# Antibody Fv substitutions against an HTH arsR-type domain-containing protein

Target, an HTH arsR-type domain-containing protein: MPETEHGRIGADAVAASEDSMPDWIDVFALCADATRMKILIAMHAAPDSSVSQLAAATSLGANTVTQALATLYKAGVVDVRADGRYRRWILTHPDVHRLLHQMQAPHSALHPEHHEP

Starting Fv, with heavy chain (HC) and light chain (LC) each numbered sequentially: VH: EVQLVQSGAEVKKPGESLKISCKGSGYIFALHNIAWVRQMPGKGLEWMGMIFPVDGDTRYSPSFQGQVTISADKSITTAYLQWSSLKASDTAMYYCAREGFEDIIALDYWGQGTLVTVSS VL: DIVMTQTPLSSPVTLGQPASISCRSSQSLLNKDGDTLLSWLQQRPGQPPRLLIYKVSNRFSGVPDRFSGSGAGTDFTLKISRVEAEDVGVYYCMQGGQLPDTFGGGTKVEIK

All structures here are computed models, and all binding outcomes are predictions rather than measurements.

## 1. HC Asn33 to Phe, LC Lys32 to Leu

HC Asn33 in CDR-H1 hydrogen-bonds to target Arg87, while LC Lys32 in CDR-L1 only grazes target Asp83. The pair is predicted to enhance affinity, and this mutant becomes the parent.

HC Phe33 lies against target Ala82, Arg85 and Arg87. LC Leu32 meets target Tyr86 through packing and a backbone hydrogen bond. Both probably help cover this strand and loop with nonpolar surface, though their contributions cannot be separated.

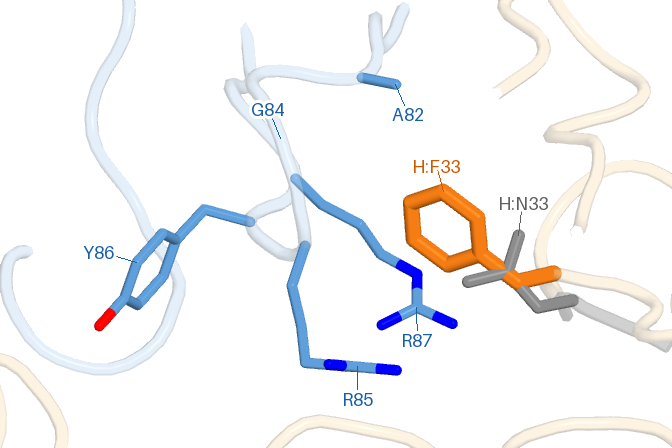
HC Asn33 (gray) to Phe (orange), with target Ala82, Arg85, Tyr86 and Arg87 in blue. Dashes in these pictures mark polar contacts in a single prediction; a bond that most other predictions lack is treated as absent in the text.

## 2. HC His32 to Asp, LC Leu99 to Trp

HC His32 in CDR-H1 brushes target Arg87, as LC Leu99 in CDR-L3 does target Arg85. Predicted affinity is severely compromised, and the parent stays.

HC Asp32 forms a salt bridge to target Arg87, while HC Glu102 loses its own. LC Trp99 presses on target Gly84 and Arg85. The acids may compete for one arginine, or the indole may crowd the loop.

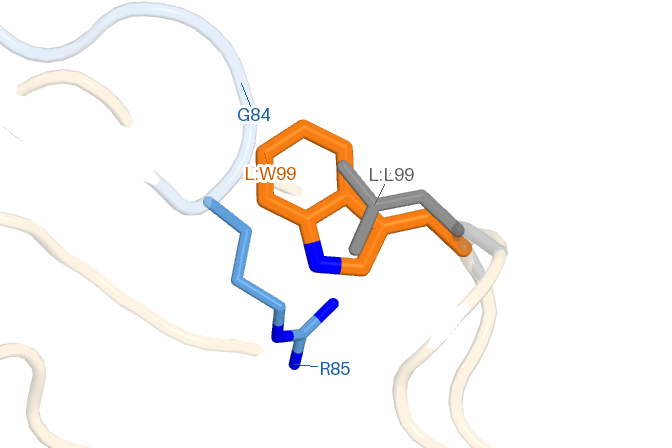
LC Leu99 to Trp, beside target Gly84 and Arg85.

## 3. LC Asp33 to Ile

LC Asp33 in CDR-L1 hydrogen-bonds to target Ser52. Swapping in Ile is expected to leave a weaker binder, so the parent is kept.

Ile still touches the serine, but its side chain cannot hydrogen-bond, which suggests a preference for a polar partner. The HC Glu102 salt bridge also disappears.

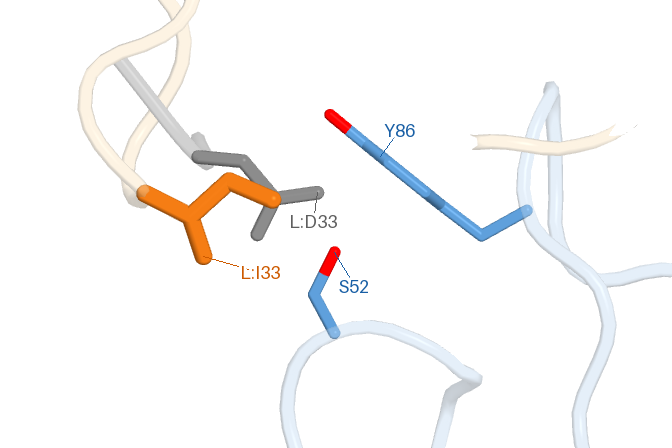
LC Asp33 to Ile, with target Ser52 and Tyr86.

## 4. HC Ala30 to Ile, LC Leu99 to Asn

HC Ala30 in CDR-H1 just reaches target Tyr73, and LC Leu99 skims target Arg85. According to the prediction, the mutant holds the target less well, and it is dropped.

HC Ile30 packs against target Tyr73, while LC Asn99 finds no lasting contact. HC Asp55 and Asp57 let go of target Ala82, and HC Glu102 loses its bridge. These losses may outweigh the contacts gained.

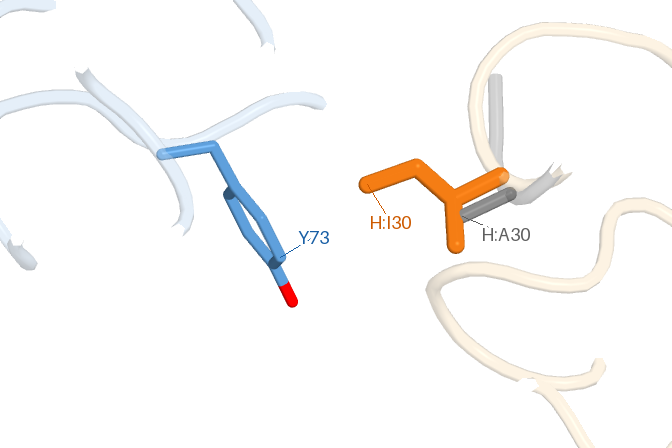
HC Ala30 to Ile near target Tyr73, with the parent superposed on the mutant's pose.

## 5. HC Ile28 to Gly, HC Asp55 to Asn

HC Ile28 in CDR-H1 rests on target helix residues Ala70, Tyr73 and Lys74. HC Asp55 in CDR-H2 hydrogen-bonds to the backbone of target Ala82. Predicted affinity goes down, and the parent stands.

Neither new residue keeps a stable contact, and the HC Glu102 bridge is lost. Gly has no side chain to cover the helix, and Asn is a weaker acceptor than Asp, so either could be responsible.

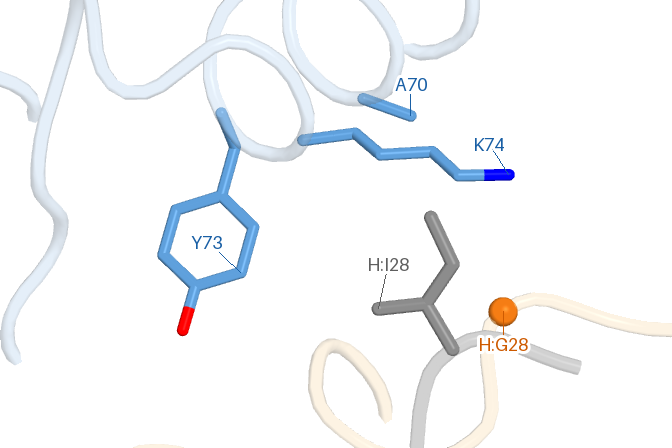
HC Ile28 to Gly, with target Ala70, Tyr73 and Lys74.

## 6. HC Leu31 to Val, HC Gly100 to Glu

HC Leu31 in CDR-H1 sits among target Ala70, Tyr73 and Trp89, its backbone bonded to target Arg87. HC Gly100 in CDR-H3 grazes that arginine. The change is predicted to be roughly affinity-neutral and is not carried forward.

HC Val31 trades target Ala70 for Val80. HC Glu100 gains a salt bridge to target Arg87, but HC Glu99 loses one to target Arg85. The exchanges plausibly cancel.

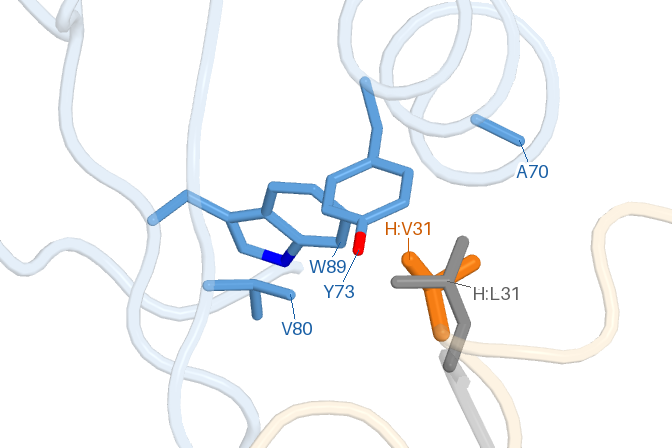
HC Leu31 to Val, among target Ala70, Tyr73, Val80 and Trp89.

## 7. HC Leu31 to Phe

HC Leu31 occupies the hydrophobic patch of target Ala70, Tyr73 and Trp89. With Phe, computed affinity is compromised, and the parent remains.

Phe keeps these contacts and adds target Leu69, but HC Ile28 leaves target Lys74, HC Asp57 leaves target Ala82, and the HC Glu102 bridge breaks. Fitting the larger ring probably shifts the surrounding interface.

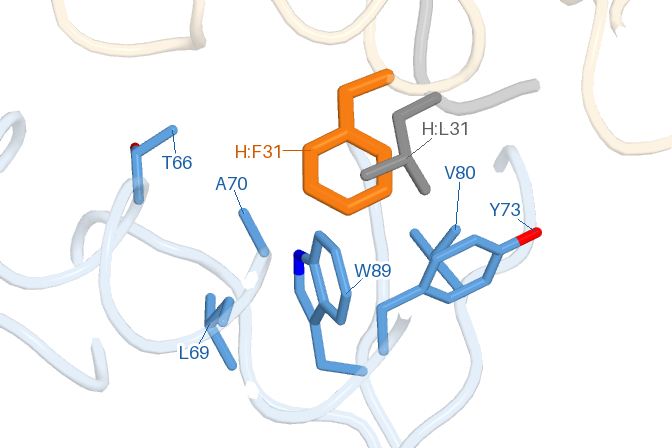
HC Leu31 to Phe, among target Leu69, Ala70, Tyr73 and Trp89.

## 8. HC Leu31 to Trp, LC Gly96 to Tyr

HC Leu31 fills the same patch, and LC Gly96 in CDR-L3 bonds through its backbone to target Arg85. Swapping in both aromatics is expected to give a far weaker binder, so neither is kept.

HC Trp31 also reaches target Leu69, and LC Tyr96 retains the backbone bond without adding contacts. The HC Glu102 bridge and the bond from LC Asp33 to target Ser52 vanish. Excess bulk at either site is a likely cause.

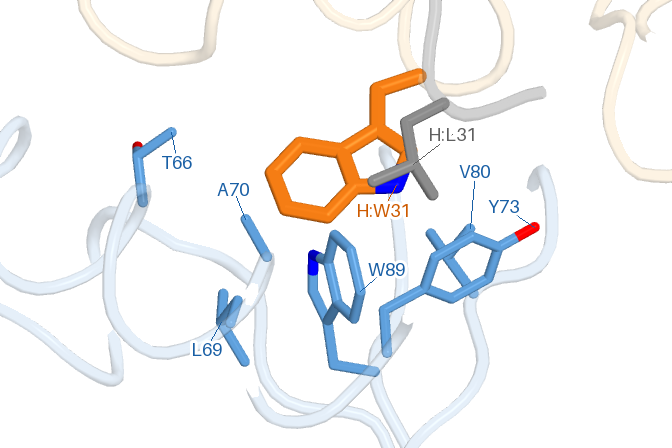
HC Leu31 to Trp, among target Leu69, Ala70, Tyr73 and Trp89.

## 9. HC Phe101 to Glu, LC Leu32 to Glu

HC Phe101 in CDR-H3 lies against target Thr66 and Arg87, and LC Leu32 holds target Tyr86. The prediction makes this mutant worse at holding the target, and the parent stays.

HC Glu101 keeps only target Thr66, and LC Glu32 disengages. Carboxylates are costly to bury and probably replace this nonpolar packing poorly, even near arginines.

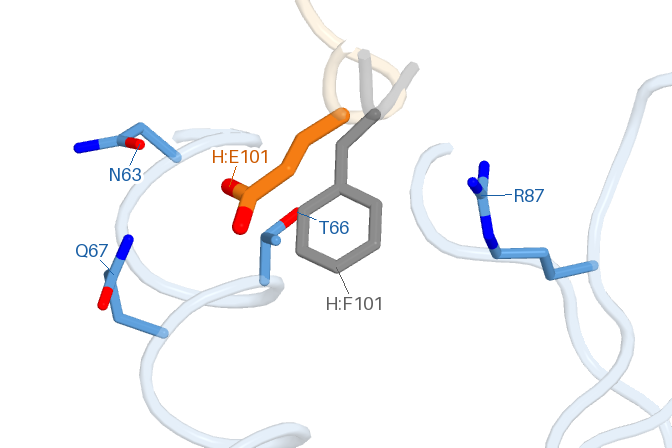
HC Phe101 to Glu, with target Asn63, Thr66, Gln67 and Arg87.

## 10. HC Ile28 to Met, HC Ile105 to Pro

HC Ile28 covers target Ala70, Tyr73 and Lys74, while HC Ile105 in CDR-H3 touches target Arg85. Predicted affinity goes up, and this mutant becomes the parent.

HC Met28 retains target Ala70 and Tyr73. HC Pro105 has no persistent contact, but HC Met50 now meets target Arg85. The contacts do not clearly explain the gain, though proline may stiffen CDR-H3 in a useful shape.

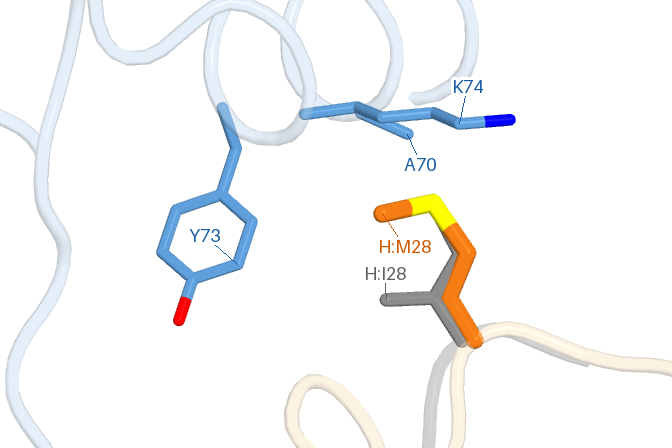
HC Ile28 to Met, with target Ala70, Tyr73 and Lys74.

## 11. HC Glu102 to Met

HC Glu102 in CDR-H3 touches target Val51 and forms the salt bridge to target Arg87. This substitution is predicted to reduce affinity sharply and is discarded.

Met packs against target Val51, Ser52 and Ala62 but cannot pair with a charge. As a lone substitution, it gives the clearest evidence that the acid matters more here than extra packing.

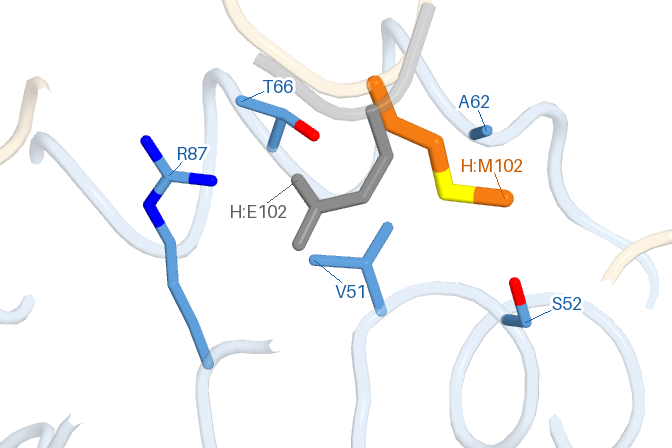
HC Glu102 to Met, with target Val51, Ser52, Ala62 and Arg87.

## 12. HC Leu31 to Phe, LC Asp33 to Gln

HC Leu31 contacts target Ala70, Tyr73 and Trp89, and LC Asp33 touches and hydrogen-bonds to target Ser52. Modelled affinity is heavily compromised, so the parent is retained.

HC Phe31 adds target Val80, and LC Gln33 moves to target Tyr86. HC Glu102 exchanges its salt bridge for hydrogen bonds to target Ser50 and Ser52, apparently a poor trade.

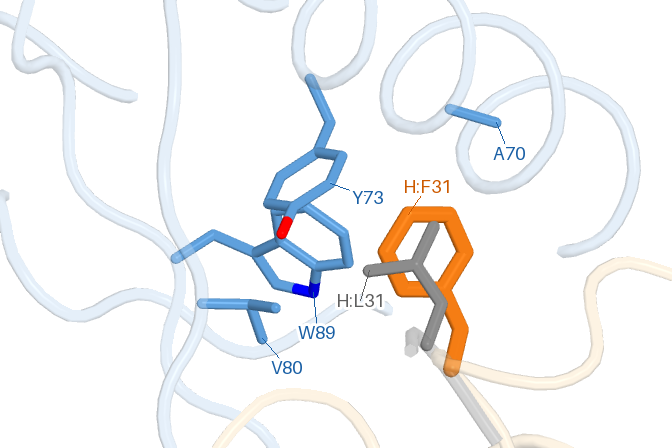
HC Leu31 to Phe, among target Ala70, Tyr73, Val80 and Trp89.

## 13. HC Val54 to Ala

HC Val54 in CDR-H2 rests on target Val80. Swapping in Ala is expected to give a stronger binder, and this mutant becomes the parent.

Ala only skims target Tyr73 and Val80, but HC Ala30, Asp55 and Asp103 gain packing against target Tyr73, Arg81 and Asn63, respectively. The smaller side chain may let the loops settle closer.

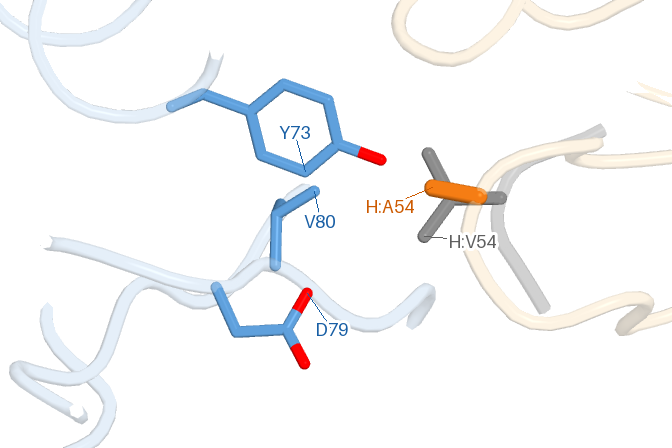
HC Val54 to Ala, with target Tyr73, Asp79 and Val80.

## 14. HC Met28 to Gly, LC Leu32 to Asn

In this parent, HC Met28 lies on target Ala70 and Lys74, and LC Leu32 on target Tyr86. The mutant is predicted to hold the target less well and is set aside.

LC Asn32 preserves both the packing and the backbone bond, whereas HC Gly28 leaves the helix. Lost helix coverage would fit mutant 5 too, although Gly is never tested alone.

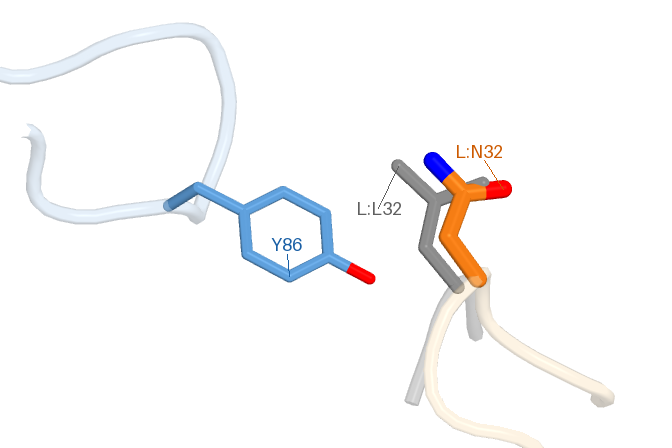
LC Leu32 to Asn, beside target Tyr86.

## Final design and what the predictions favor

Mutant 13 is the overall best, with a confidently modelled interface and far better predicted binding than the start. It carries HC Ile28 to Met, HC Asn33 to Phe, HC Val54 to Ala, HC Ile105 to Pro and LC Lys32 to Leu.

Final sequence: VH: EVQLVQSGAEVKKPGESLKISCKGSGYMFALHFIAWVRQMPGKGLEWMGMIFPADGDTRYSPSFQGQVTISADKSITTAYLQWSSLKASDTAMYYCAREGFEDIPALDYWGQGTLVTVSS VL: DIVMTQTPLSSPVTLGQPASISCRSSQSLLNLDGDTLLSWLQQRPGQPPRLLIYKVSNRFSGVPDRFSGSGAGTDFTLKISRVEAEDVGVYYCMQGGQLPDTFGGGTKVEIK

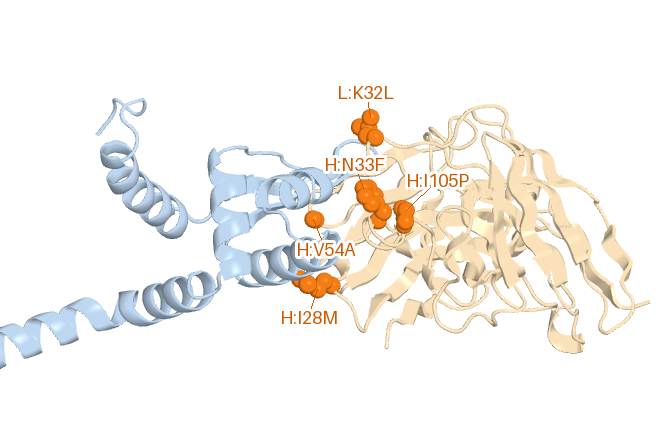
The final complex, with the target pale blue, the binder pale orange and the substituted side chains as orange spheres.

The predictions favor surrounding target Arg85, Tyr86 and Arg87 with well-placed acids and nonpolar side chains. HC Glu102 pairs with target Arg87, a bridge missing from most mutants predicted to be weaker, while HC Glu99 and LC Asp101 pair with target Arg85. HC Phe33, Phe52 and Phe101 and LC Leu32 supply the packing, and LC Asp33 bonds to target Ser52.

Around target Ala70, Tyr73 and Val80, they favor a hydrophobic side chain at HC 28, a medium aliphatic one at HC 31 and a small one at HC 54. They disfavor aromatics at HC 31 and removal of the acid at HC 102 or LC 33. Paired substitutions argue more tentatively against Gly at HC 28, acids at HC 32, HC 101 or LC 32, and large rings at LC 96 or LC 99.